The target is small ribosomal subunit protein uS17 from Acidithiobacillus ferrooxidans.

Target sequence: MTEAKNPRSLVGTVVSNLMDKSIVVNVERRIQHPLYKKYIRRSKKFHAHDAENICHIGDIVKIEECRPLSKTKSWRLVSVLAEGVIEGDNA

Starting nanobody, numbered sequentially along its chain: QLQLVESGGGLVQAGGSLRLSCTASGSTYGMGWFRQGPGKEREFVAYILSSGGTTYYADSVKGRFTISRDNAKNTLYLQMNSLKSEDTAVYYCAALTKSERYTLVWGKGTRVTVSS

The two are predicted to dock like this:
């Protein structure tokens, strides 16, 4: 796999791992709209490569930009920062 | 919406200690701390599962920082010991909520400055 020079990285939550070697990561961002001059809260899904199929839904992960691996997958898993989220009975 | 309010930031000398707190307005899955130093991207610091039994740390803080939570108070803590100038950053509380399909929600941050 080939990385872009100075790849951008993002932190988010795995929301899908249904496809082989693929994950969908949800990332929340706040951006200022140039015309309206107020912040817009945006949540965006990124498709990333998980070569070893190690991610589970709810994992906190870091992904980074890379050369496109498919039409929709231009990101790859860097690391799993914290595993699984549904543990215990706290409600 | 889940609200997170951090506190405990401030100015501290290298080698010193500081304790950060974060109060959540509702129930969460895991909670954690991230930080963003000047001119850097936000980086992972520590995370603790909702049960309080399982913790994760970035290599750069292992042995110096301790994450904990008090579920009765919906409060997350970060005890920071042996602080270094490289720990200077805005520290963000983060919590995972199920209500928005596993969305990681962020607080506004609290600034920690470590002087040499």
């Amino acid at each position: 796999m080939t990385e872009a020079k100075n790849p951008r990285s993002l932190v988010g939550t795995v929301v899908s791992n249904l496809m082989d070697k693929s994950i969908v990561v949800n990332v929340e961002r706040r951006i200022q709209h140039p015309l309206y001059k107020k912040y817009i809260r945006r949540s965006k899904k990124f498709h990333a490569h998980d070569a070893e199929n190690i991610c589970h839904i709810g994992d906190i992960v870091k992904i980074e930009e890379c050369r496109p691996l498919s039409k929709t997958k231009s990101w790859r898993l860097v690391s799993v920062l914290a595993e699984g989220v549904i543990e215990g009975d706290n409600a | 919406q889940l609200q997170l309010v951090e506190s405990g930031g401030g100015l501290v000398q290298a080698g010193g200690s500081l304790r950060l707190s974060c109060t959540a307005s509702g129930s969460t899955y895991g909670m954690g701390w991230f930080r963003q130093g000047p001119g850097k991207e936000r980086e992972f610091v520590a995370y603790i599962l909702s049960s309080g039994g399982t913790t994760y740390y970035a290599d750069s803080v292992k042995g110096r920082f301790t994450i904990s939570r008090d579920n009765a108070k919906n409060t997350l803590y970060l005890q920071m010991n042996s602080l270094k100038s490289e720990d200077t950053a805005v520290y963000y509380c983060a919590a995972l909520t199920k209500s928005e399909r596993y969305t990681l929600v962020w607080g506004k941050g609290t600034r920690v400055t470590v002087s040499s």

All structures and binding outcomes here are computed predictions, and none comes from an experiment.

## Design 1: Y102L

The binder's Y102 makes a backbone hydrogen bond to target T13 and rests against I57, V85 and I86. Is Y102L predicted to bind more strongly or more weakly than the starting design?

Result: More strongly, so it becomes the parent, the best design so far. L102 trades those contacts for target V15. Elsewhere, binder F34 meets target L81, binder E41 forms a salt bridge with target K62, and binder T103 hydrogen-bonds to target N26. The smaller side chain may let the whole binder settle better.

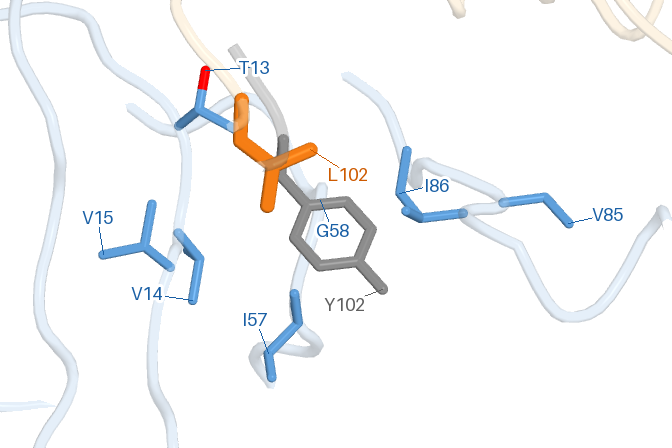
Y102L, with the old side chain gray, the new one orange, and target residues including T13, V15, I57 and V85 blue. These views use one predicted model apiece and draw its polar contacts as dashes; only those that persist from model to model count as bonds in the text.

## Design 2: L96N

Binder L96 lies against target T13. Does L96N enhance predicted binding?

Result: No, it reduces it, and L96 stays. N96 only grazes target T13 and I60. Some contacts form elsewhere, but binder F34 loses target L81, binder W106 loses target V11, and the salt bridge to target K62 breaks. A polar amide probably suits this largely nonpolar patch less well than leucine.

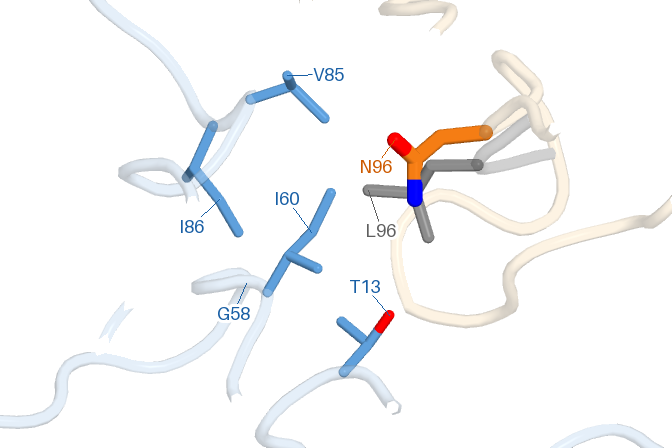
L96N beside target T13, I60 and V85.

## Design 3: S51K

Binder S51 has no lasting contact with the target. A colleague expects S51K to bind more poorly than the parent. Do the predictions agree?

Result: No, predicted binding is comparable, and the swap is not kept. K51 merely brushes target G88 and D89, apparently too loosely to profit from the aspartate's opposite charge.

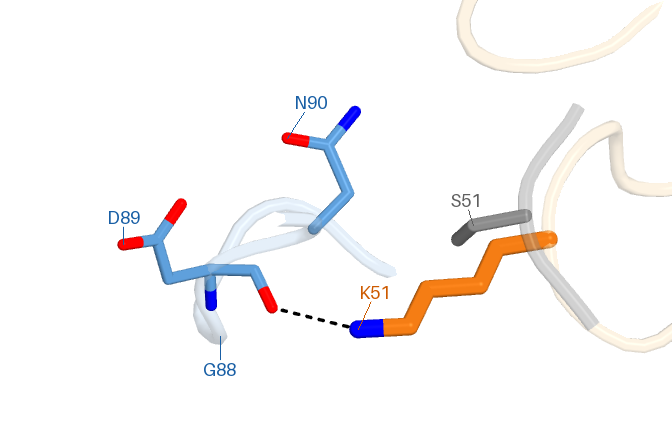
S51K near target G88, D89 and N90.

## Design 4: Y47V

Binder Y47 sits against target I60 and A82. Is Y47V a predicted improvement over the parent?

Result: No, it is a large step backward, and Y47 stays. The variant cannot be placed reliably on the target, so its contacts are unknown. Valine is hydrophobic but probably too short to cover the surface that the ring reaches.

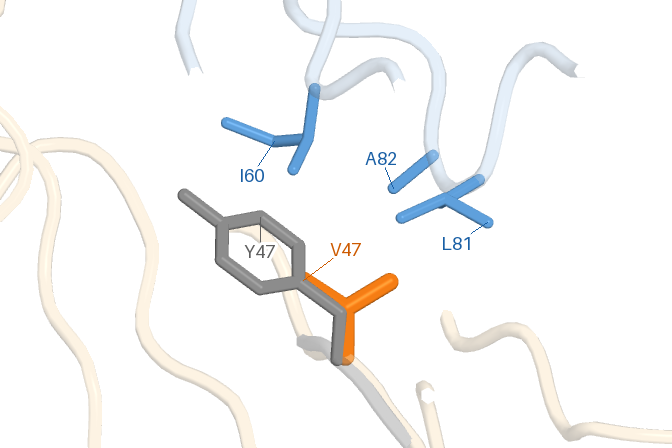
Y47V laid onto the parent's pose, with target I60, L81 and A82.

## Design 5: L49R

Binder L49 touches target V85. What is the computed binding verdict on L49R?

Result: Favorable, with stronger predicted binding, and this becomes the parent. R49 hydrogen-bonds to the backbone of target E83, lies along G84 and I86, and forms a salt bridge with D89. Among other shifts, binder Y56 gains a hydrogen bond to target E83. Arginine seems to suit this acidic stretch, offering a long stem for packing and a positive tip that donates hydrogen bonds.

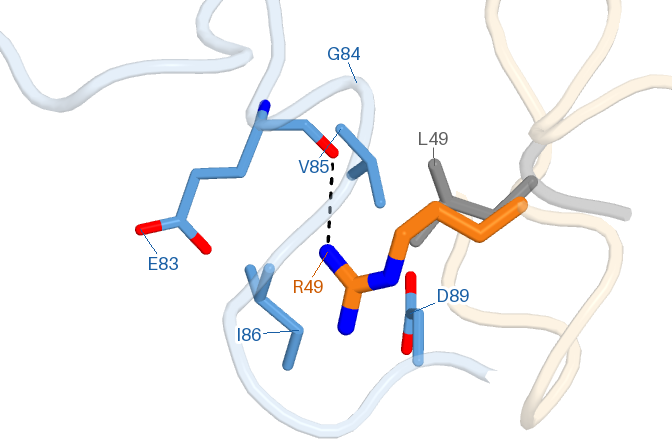
L49R with target E83, G84, V85, I86 and D89.

## Design 6: L104D

Binder L104 rests on target I60. Is L104D bad news for predicted binding?

Result: Yes, very bad news, and L104 stays. No dependable bound arrangement emerges. Aspartate would put a charge against a hydrophobic side chain, probably giving up both the packing and some of its surrounding water with little in return.

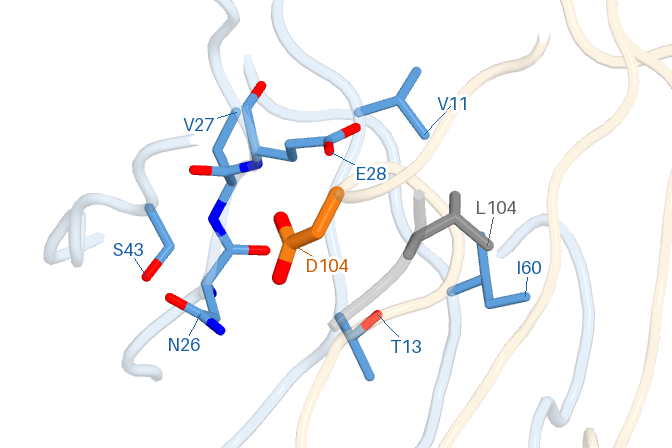
L104D laid onto the parent's pose, with target V11, T13, E28 and I60.

## Design 7: Y29L

Binder Y29 contacts target V85. Which better describes Y29L in the predictions: a stronger binder than the parent, or a weaker one?

Result: Neither; it is predicted to bind equivalently, and Y29 stays. L29 also contacts target V85, which suggests that this contact needs a hydrophobic surface but no aromatic ring.

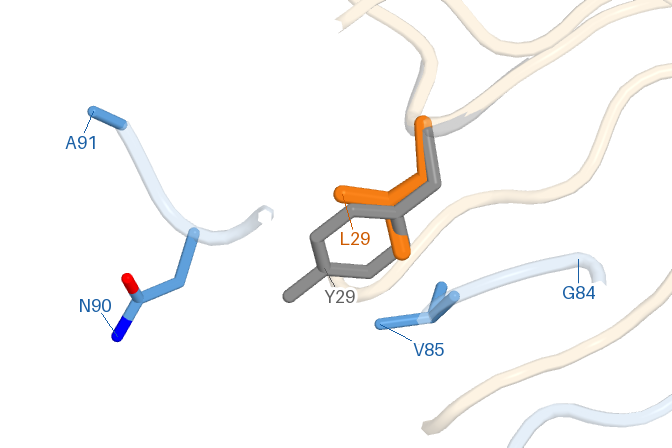
Y29L near target G84, V85 and N90.

## Design 8: S51R

In the current parent, binder S51 touches target D89. Does S51R enhance modelled binding?

Result: No, it is essentially unaltered, and the parent stands. R51 keeps the contact with target D89 and hydrogen-bonds to the backbone of G88, but forms no salt bridge. The cost of ordering a long, flexible side chain may offset the new bond.

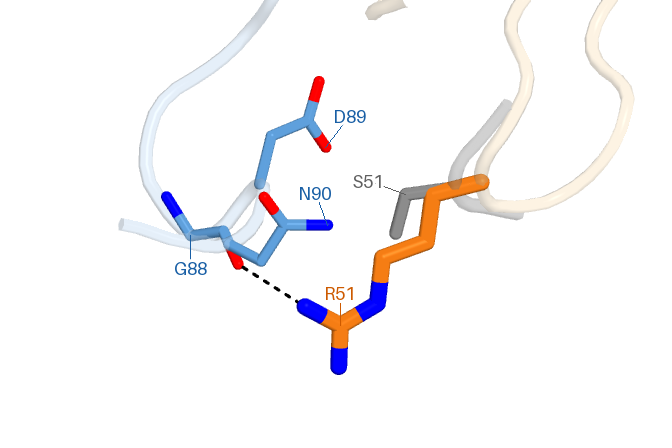
S51R beside target G88, D89 and N90.

## Design 9: R49S

Binder R49 bonds to the backbone of target E83, lies along G84 and I86, and pairs with D89. Is it true, as a colleague suspects, that R49S is predicted to bind more poorly?

Result: Yes, far more poorly, and R49 stays. The model finds no convincing way to seat this variant. Serine has neither arginine's charge and reach nor the earlier leucine's hydrophobic bulk, so it probably leaves this stretch of the target unsupported.

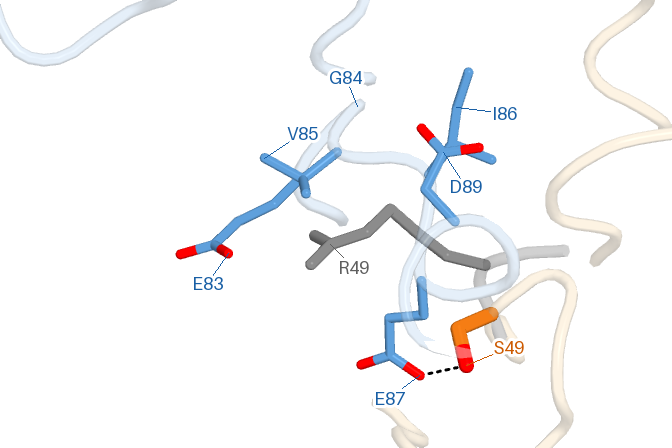
R49S with target E83, G84, I86 and D89.

## Design 10: Y47L

Binder Y47 now touches target I60, A82 and G84, and hydrogen-bonds to the G84 backbone. Does Y47L improve on the parent's predicted binding?

Result: No, it is a major setback, with no trustworthy bound structure, and Y47 stays. Since leucine and valine both fare badly, hydrophobicity alone seems insufficient. These swaps do not separate the value of the ring from that of its hydroxyl.

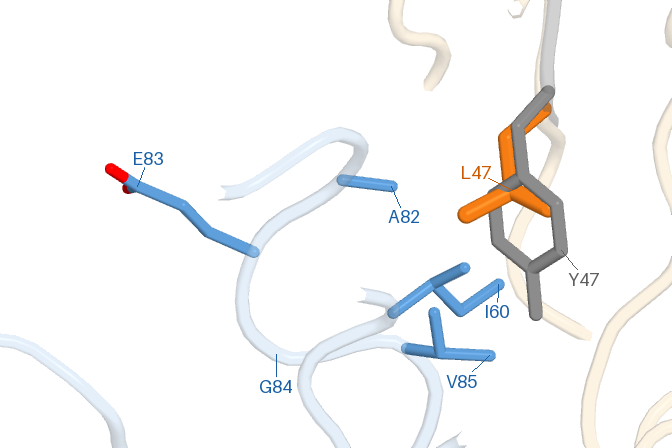
Y47L beside target I60, A82 and G84.

## Design 11: T97S

Binder T97 makes no persistent contact with the target. What is the predicted binding verdict on T97S?

Result: Indifferent, with no real change, and T97 stays. S97 does not engage the target either, so the missing methyl group probably matters little. Contacts shift elsewhere without a net effect: for example, binder Q1 gains a hydrogen bond to target R41, while binder R49 loses its salt bridge to target D89.

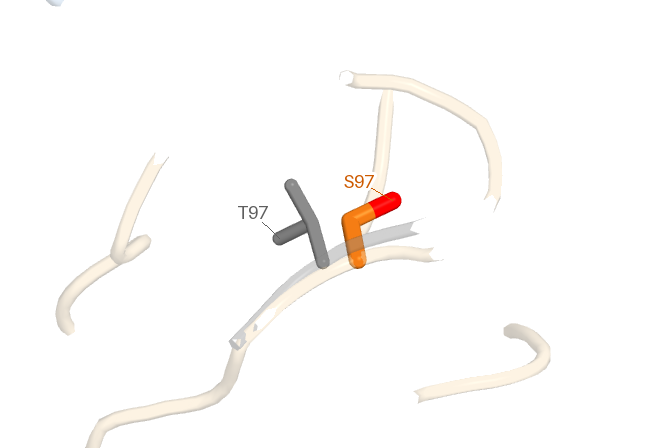
T97S, with no target residue close enough to be drawn.

## Design 12: S51Y

Binder S51 lies against target D89. Would S51Y be bad news for computed binding?

Result: No, it is good news, and this becomes the parent. Y51 rests against target D89 and N90 and hydrogen-bonds to N90. A rigid ring with a polar tip may fit this end of the target better than small serine or flexible lysine and arginine.

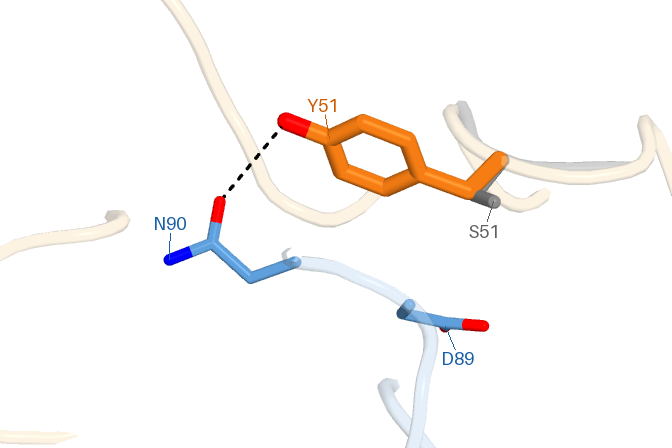
S51Y with target D89 and N90.

## Design 13: Y29R

Binder Y29 now touches target V85 and N90. Is Y29R expected to be a stronger binder than the parent, or a weaker one?

Result: A weaker one in the predictions, and Y29 stays. R29 contacts target I86 instead, and binder W106 loses its packing against target E28. A charged side chain is probably a poor partner for target V85, which tyrosine and leucine both cover.

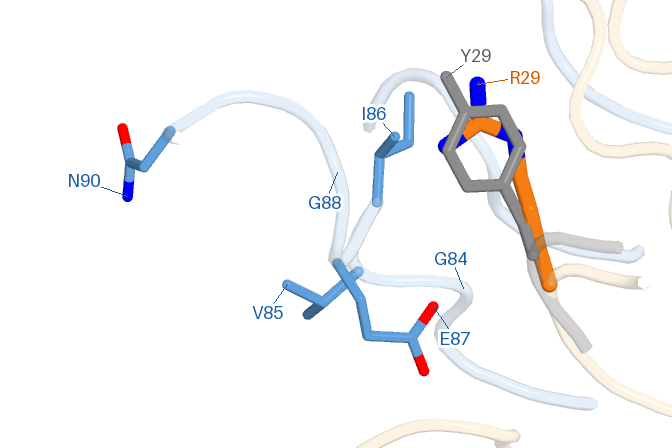
Y29R near target V85, I86 and N90.

## Design 14: K98S

Binder K98 only skims target N90. Does K98S enhance predicted binding?

Result: No, it is about the same, and K98 stays. S98 and binder Y29 both reach target A91, and binder E100 forms a salt bridge with target R41. These added contacts bring no clear benefit, and the structure does not explain why.

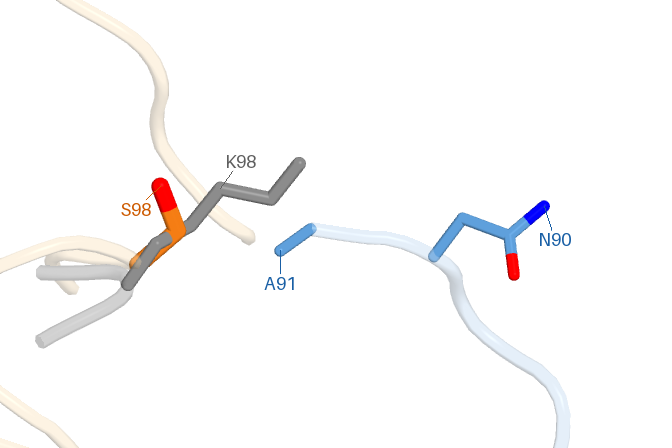
K98S beside target N90 and A91.

## Design 15: L102S

In this parent, binder L102 makes only glancing contact with target T13, V14, V15, N26, I57, G58 and V85. A colleague thinks L102S binds more poorly. Does the model agree?

Result: Yes, predicted binding is far weaker, and L102 stays. The variant has no reliable position on the target. Leucine's light contacts do not readily explain so large a loss, though it may loosely fill a nonpolar hollow that serine leaves empty.

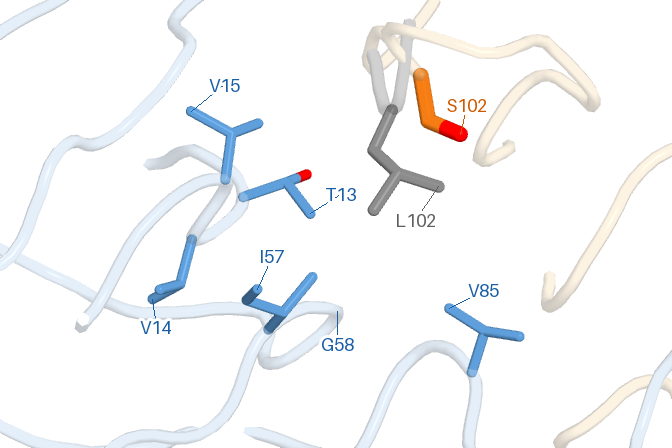
L102S laid onto the parent's pose, with target T13, V15, I57 and V85.

## Design 16: L102H

Binder L102 sits lightly among target residues including V15, I57 and V85. Is L102H a predicted improvement over the parent?

Result: No, it is a step backward, though smaller than with serine, and L102 stays. H102 brushes target T13, V15, N26 and V85, and binder W106 loses its backbone hydrogen bond to target E28. With tyrosine, serine and histidine all trailing leucine, the site appears to prefer a medium-sized aliphatic side chain.

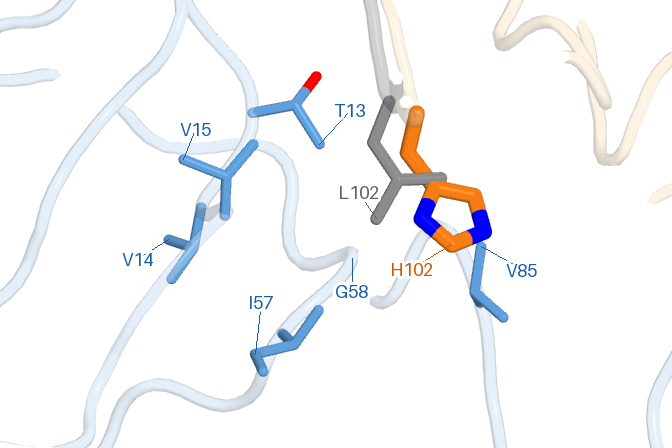
L102H among target T13, V15, I57 and V85.

## Design 17: Y29F

Binder Y29 rests against target V85 and N90. What is the modelled binding verdict on Y29F?

Result: Indifferent, with no real change, and Y29 stays. F29 keeps target V85 and lets go of N90, suggesting that both the hydroxyl and the N90 contact are dispensable.

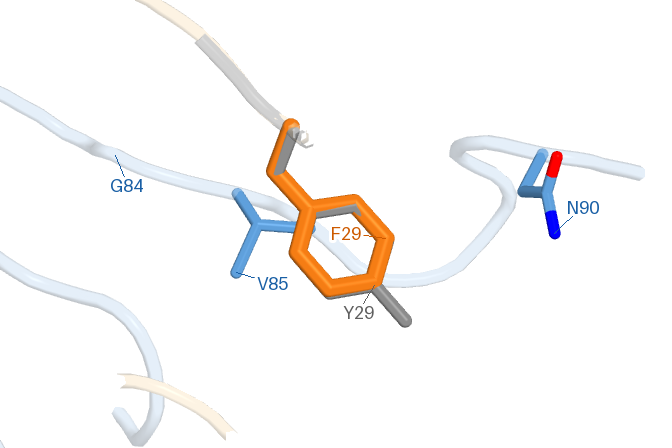
Y29F near target G84, V85 and N90.

## What this target wants from a binder

The best design overall is Design 12, which carries L49R/S51Y/Y102L. It is predicted to bind far better than the starting design, with moderate confidence in the modelled interface.

Final sequence: QLQLVESGGGLVQAGGSLRLSCTASGSTYGMGWFRQGPGKEREFVAYIRSYGGTTYYADSVKGRFTISRDNAKNTLYLQMNSLKSEDTAVYYCAALTKSERLTLVWGKGTRVTVSS

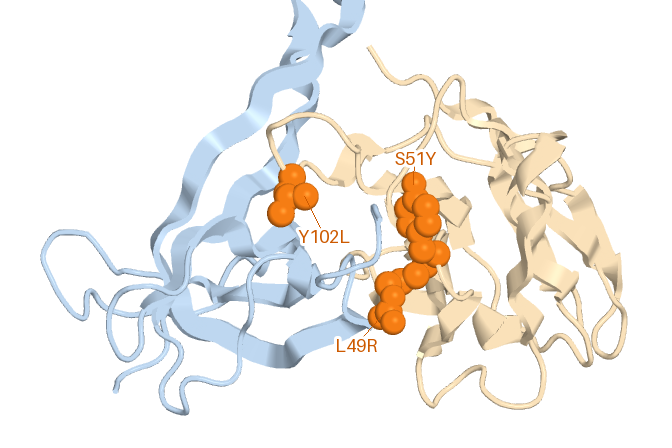
The whole final complex, with the target pale blue, the binder pale orange and the L49R/S51Y/Y102L side chains as orange spheres.

The predictions favor hydrophobic cover for the target's strands around V11, T13, I60, L81 and A82. On the binder, that means tyrosine at 47 and leucine at 96 and 104, with another leucine at 102 near target V15 and I57. Binder F34, F44, Y56 and W106 add to this cover, and binder E41 and T103 supply polar contacts, although no swap tests these positions.

Along the target's acidic tail, from E83 to N90, the predictions favor side chains that both pack and hydrogen-bond: arginine at binder position 49, which forms salt bridges with target E83 and D89 in the final model, and tyrosine at binder position 51. Positive charge at 51 brings no clear gain. Binder position 29 accepts tyrosine, phenylalanine or leucine against target V85, and binder positions 97 and 98 tolerate serine.

The changes to avoid in the binder, according to the predictions, are replacing Y47 with an aliphatic residue, shrinking 49 or 102 to serine, placing tyrosine or histidine at 102, and bringing a polar amide or a charge into the nonpolar contacts at 29, 96 and 104.